# Tuning an antibody Fv against a Streptomyces transcriptional regulator

The target was a winged helix-turn-helix transcriptional regulator from Streptomyces.

Target sequence: MTRSRAGDPDVCGVTAAVAVIDGKWKTALLWLLEAGPRRPGELRRELPGLSEKVLTATLREMAGDGLVEREVFDVLPLKTVYSLTPFGRELSEALAPLADWGHRRLEVLAAARRSS

Starting Fv, with heavy (H:) and light (L:) chains each numbered sequentially: VH: EVQLVESGGGLVQPGGSLRLSCAASGFSVSGYVMHWVRQAPGKGLEWVAYISLYFSITSYADSVKGRFTISADTSKNTAYLQMNSLRAEDTAVYYCARGSLFTPLRLVYWGQGTLVTVSS VL: DIQMTQSPSSLSASVGDRVTITCRASQSIDSLLAWYQQKPGKAPKLLIYSASKLQSGVPSRFSGSRSGTDFTLTISSLQPEDFATYYCQQTYSTPPTFGQGTKVEIK

All structures and effects below came from computational prediction, and none was measured.

## Step 1: H:S100Y

In the H:S100Y variant, predicted recognition of the target was poorer than in the parent sequence, here the starting design. The mutation replaced a small serine in CDR-H3 with a bulky tyrosine. Neither version could be placed on the target with confidence, so there were no reliable contacts to explain the difference. The serine stayed.

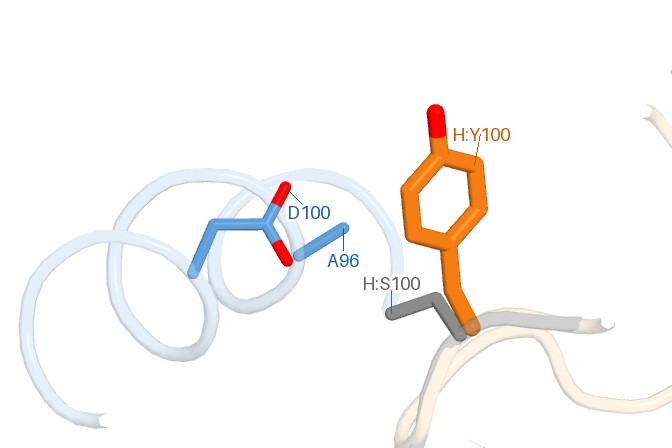
H:S100Y near target A96 and D100, with the old side chain in gray, the new one in orange and the target's residues in blue. Here and below, any dashes link polar atoms that lie close in one sampled model; only those that persist from model to model count as bonds in the text.

## Step 2: H:Y32R

The binding outlook for H:Y32R was likely negative, and the mutation was dropped. It exchanged an aromatic ring in CDR-H1 for a long, positively charged side chain. Arginine can form salt bridges, but the position of the Fv remained uncertain, and no partner for the new charge could be identified.

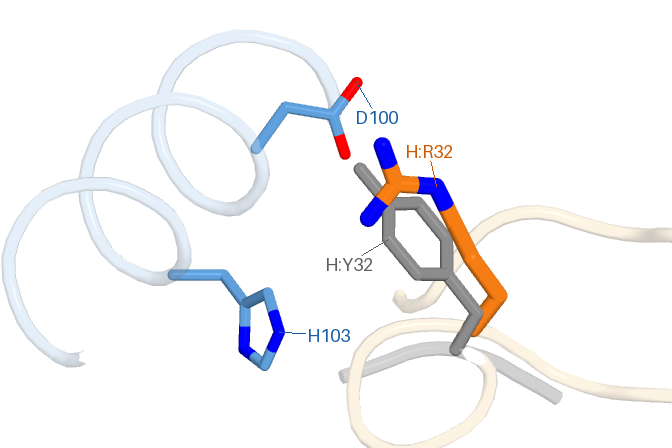
H:Y32R with target D100 and H103.

## Step 3: H:Y32L

With H:Y32L, the binder's predicted affinity slipped. Leucine kept some hydrophobic bulk at the same CDR-H1 position while giving up the ring and its hydroxyl. Without a dependable model of either complex, the loss could not be traced to one feature or the other. The parent sequence was unchanged.

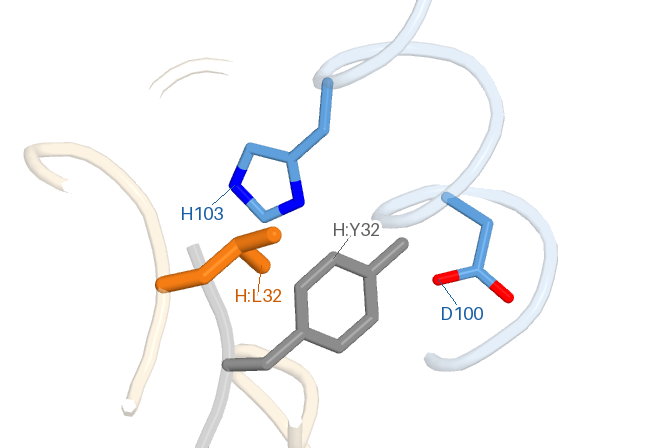
H:Y32L alongside target D100 and H103.

## Step 4: H:F102H

The H:F102H variant was predicted to recognize the target less well than the parent sequence and was set aside. Histidine preserved a flat ring in CDR-H3, though a smaller and more polar one. Reduced hydrophobicity may have mattered, but the binding mode was unresolved with either residue.

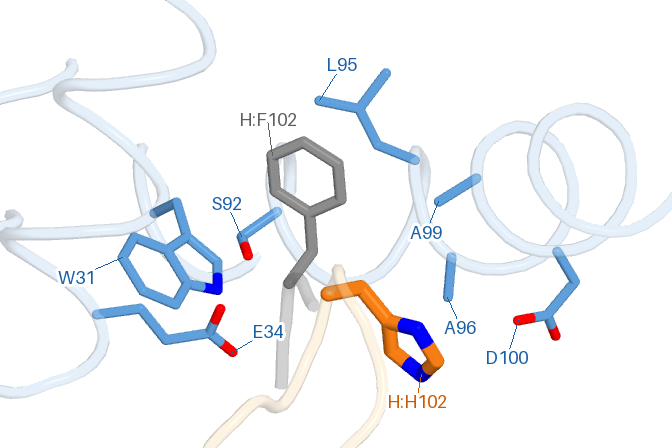
H:F102H among target W31, E34, S92, L95, A96, A99 and D100.

## Step 5: L:Y92N

For L:Y92N, the predicted effect on binding was negative. This mutation shortened a CDR-L3 tyrosine to a polar amide, removing a broad surface that could lie against other side chains. The Fv still had no well-defined placement to show whether that surface was in use, and the tyrosine was retained.

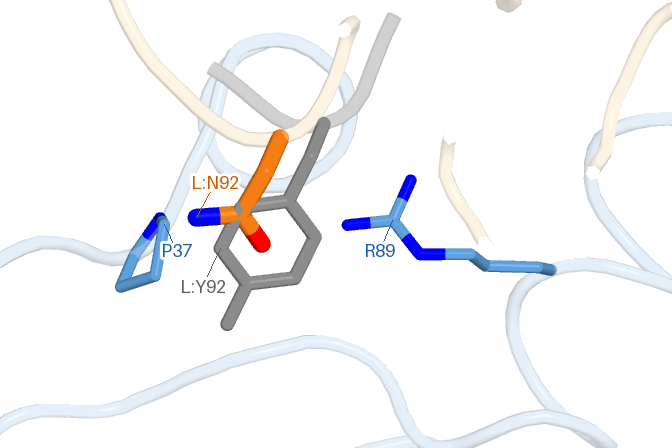
L:Y92N with target P37 and R89.

## Step 6: H:Y32H

Where H:Y32H was made, modelled affinity fell, and the docking stayed uncertain. Histidine offered both a ring and hydrogen-bonding groups, yet like arginine and leucine it ranked below tyrosine. Together these results suggested that this CDR-H1 position preferred tyrosine, without revealing why. The starting design remained the parent sequence.

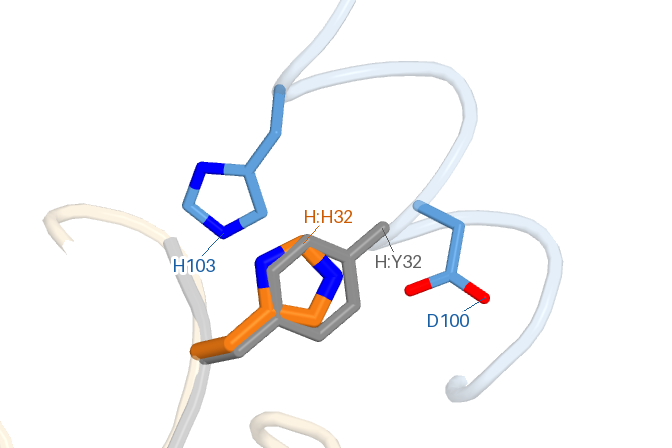
H:Y32H beside target D100 and H103.

## Step 7: L:T94D

In the L:T94D variant, computed recognition of the target was weaker than in the parent sequence. Aspartate brought a negative charge into CDR-L3 in place of a neutral, branched threonine. No trustworthy contacts were available before or after, so the cause was unclear. The mutation was not kept.

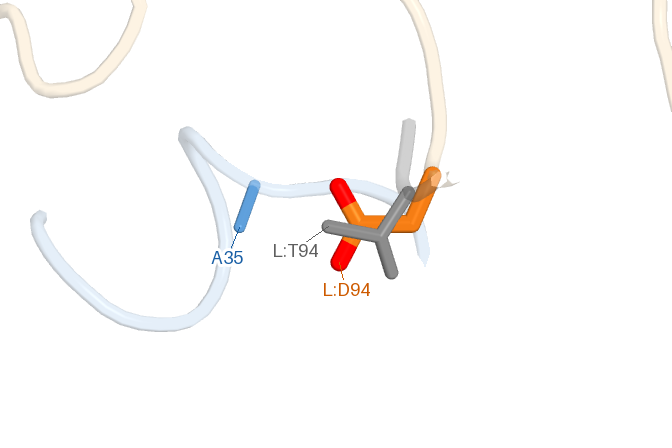
L:T94D near target A35.

## Step 8: H:L101F

The binding outlook for H:L101F was likely positive. With leucine at this CDR-H3 position, the Fv had lacked a convincing placement, and with phenylalanine it gained one. H:F101 rested against target W31 and A99, and its backbone formed a hydrogen bond to W31.

Both target residues lay in helices and offered nonpolar surface, a large indole on W31 and a small methyl group on A99. Leucine is hydrophobic too, so the advantage probably came from the size and flatness of the ring. The variant became the new parent sequence.

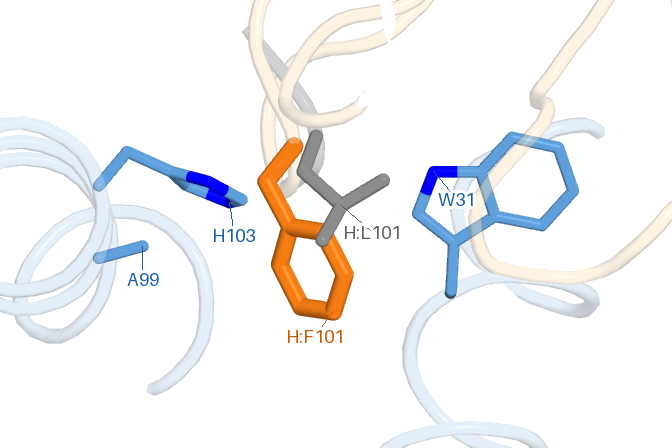
H:L101F with target W31, A99 and H103.

## Step 9: H:F102Q

With H:F102Q, predicted affinity dropped sharply. In the parent sequence, this CDR-H3 phenylalanine nestled among target T27, L30, S92, L95, A96 and A99, a largely nonpolar helical patch. With glutamine, the complex could no longer be modelled with confidence.

Burying an amide costs its hydrogen bonds to water, and such a patch offers few replacements. Histidine had also fared worse here in step 4, consistent with a need for a large hydrophobic side chain. H:F102 stayed.

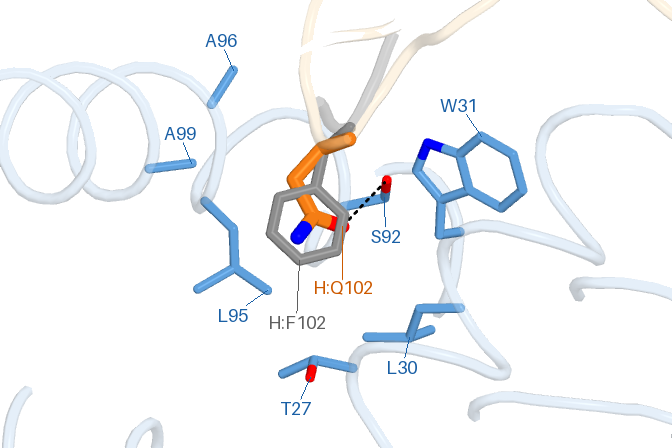
H:F102Q among target T27, L30, W31, S92, L95, A96 and A99.

## Step 10: H:P104K

In the H:P104K variant, predicted recognition was greatly improved over the parent sequence. The CDR-H3 proline had simply leaned against target W31 and E34. Lysine kept contact with W31, hydrogen-bonded to that residue's backbone and formed a salt bridge with E34. The backbone of H:K104 also made a hydrogen bond to E34.

The neighbors adjusted as well. H:T103 gained a backbone hydrogen bond to E34, while H:F102 picked up contact with W31 and lost it with A99.

Two effects plausibly combined. Lysine supplied a positive charge for the glutamate, and removing proline, which has no amide hydrogen and restricts the chain, let the backbone take part in bonding. This one substitution could not separate them. It was carried forward with H:L101F.

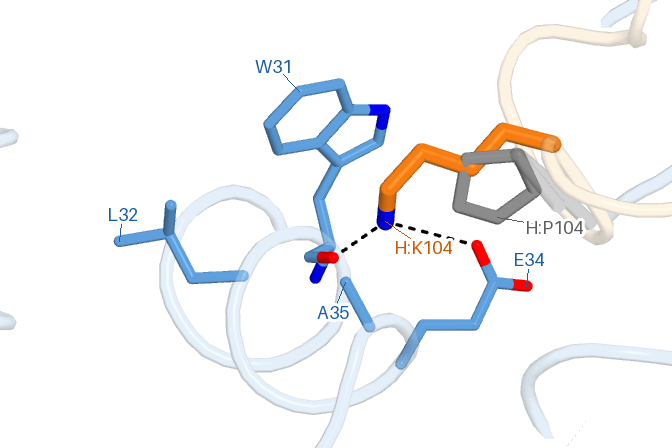
H:P104K with target W31, L32, E34 and A35.

## Step 11: L:T91V

For L:T91V, the binding outlook was strongly negative. The CDR-L3 threonine had only grazed target E34 and R89, and valine retained just the faint contact with E34. Elsewhere, H:F101 lost contact with A99, H:F102 with A96 and L:Y92 with R89, although H:Y32 gained a hydrogen bond to D100.

Valine is nearly the same shape as threonine, with a methyl in place of the hydroxyl. The residue's own contacts hardly explained so large a loss. The scattered changes suggested that the hydroxyl helped hold the neighboring loops in position, and the threonine was kept.

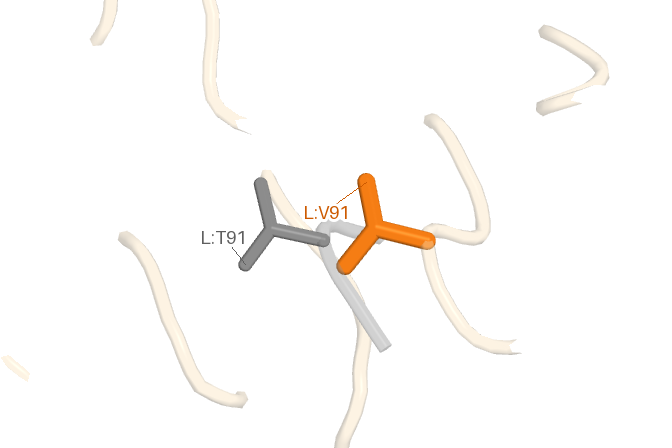
L:T91V, with no target residue close enough to be drawn.

## Step 12: H:R106Y

Where H:R106Y was made, computed affinity fell steeply. The arginine, in CDR-H3, had formed a salt bridge with E93 on a target helix. Tyrosine is large and can donate a hydrogen bond, but it carries no positive charge, and the variant had no reliable binding mode. The charge pair therefore appeared to be an important anchor. The parent sequence kept its arginine.

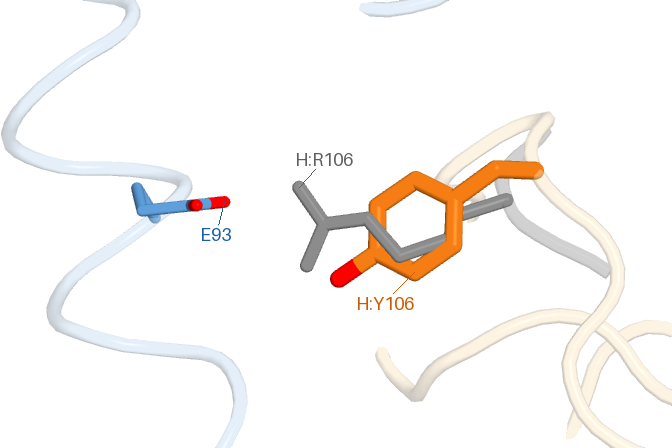
H:R106Y near target E93, with the variant laid onto the earlier design's pose.

## Step 13: L:L32N

The L:L32N variant was predicted to recognize the target better than the parent sequence. Leucine in CDR-L1 had lain against target R89. Asparagine preserved that contact and added a hydrogen bond to it. Its amide oxygen can accept a bond from arginine, which probably made it the better neighbor for this charged residue.

Farther away, L:Y92 formed a backbone-to-backbone hydrogen bond with G36 in a target loop, H:F102 reached E34, and H:Y32 hydrogen-bonded to D100. That last bond had also appeared in the much poorer variant of step 11, so it was no guarantee of improvement. L:L32N joined the parent sequence.

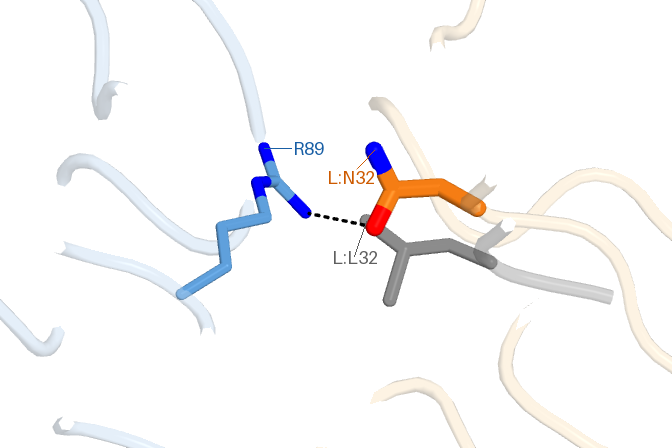
L:L32N beside target R89.

## Step 14: H:F101R

The predicted effect of H:F101R on binding was strongly negative. Phenylalanine had contacted target W31 and A99 and hydrogen-bonded to W31 through its backbone. With arginine in this CDR-H3 position, confidence in the placement was lost.

Arginine can stack on tryptophan, but a flexible, charged side chain seemed ill suited to this nonpolar spot. Since leucine had also ranked below phenylalanine, the likely preference was for a neutral aromatic ring. The mutation was discarded.

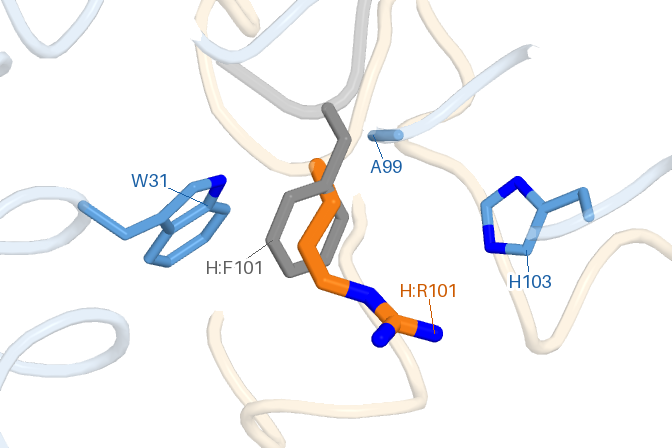
H:F101R with target W31, A99 and H103.

## The resulting design

The best design was H:L101F + H:P104K + L:L32N. Its predicted binding was far better than that of the starting Fv, and its interface was modelled with confidence.

Final sequence: VH: EVQLVESGGGLVQPGGSLRLSCAASGFSVSGYVMHWVRQAPGKGLEWVAYISLYFSITSYADSVKGRFTISADTSKNTAYLQMNSLRAEDTAVYYCARGSFFTKLRLVYWGQGTLVTVSS VL: DIQMTQSPSSLSASVGDRVTITCRASQSIDSNLAWYQQKPGKAPKLLIYSASKLQSGVPSRFSGSRSGTDFTLTISSLQPEDFATYYCQQTYSTPPTFGQGTKVEIK

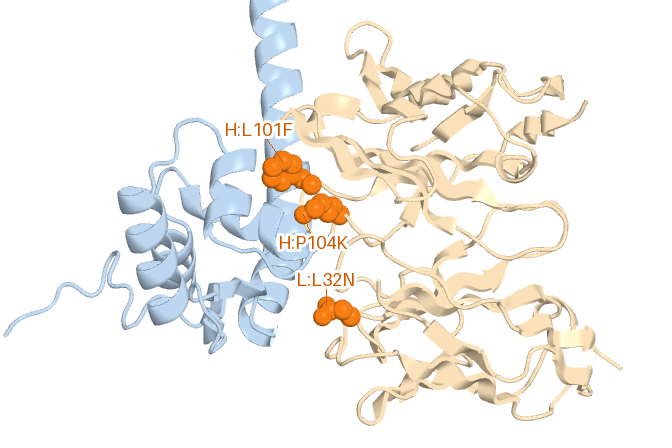
The whole final complex, with the target in pale blue, the binder in pale orange and the side chains that differ from the start as orange spheres.

## What this target wants from a binder

The predictions favored an aromatic core in CDR-H3, with H:F101 against target W31 and A99, and H:F102 against T27, L30, W31, E34, S92, L95 and A96. W31 was the hub, also contacted by H:V33, H:S52, H:F55 and H:I57, although those positions were never varied.

Around that core, the models favored complementary polar groups: positive side chains at H:104 for E34 and H:106 for E93, and a small hydrogen-bonding amide at L:32 for R89. In the final complex, CDR-L3 contributed backbone hydrogen bonds, from L:T91 to R89, L:Y92 to G36 and R89, and L:T94 to A35. H:Y32 hydrogen-bonded to D100.

The predictions argued most clearly against polar or charged replacements for the two core phenylalanines, proline at H:104, removal of the charge at H:106 and loss of the hydroxyl at L:91. They also favored keeping H:Y32, H:S100, L:Y92 and L:T94, but on weaker evidence, because those positions were tested only while the binding mode was uncertain.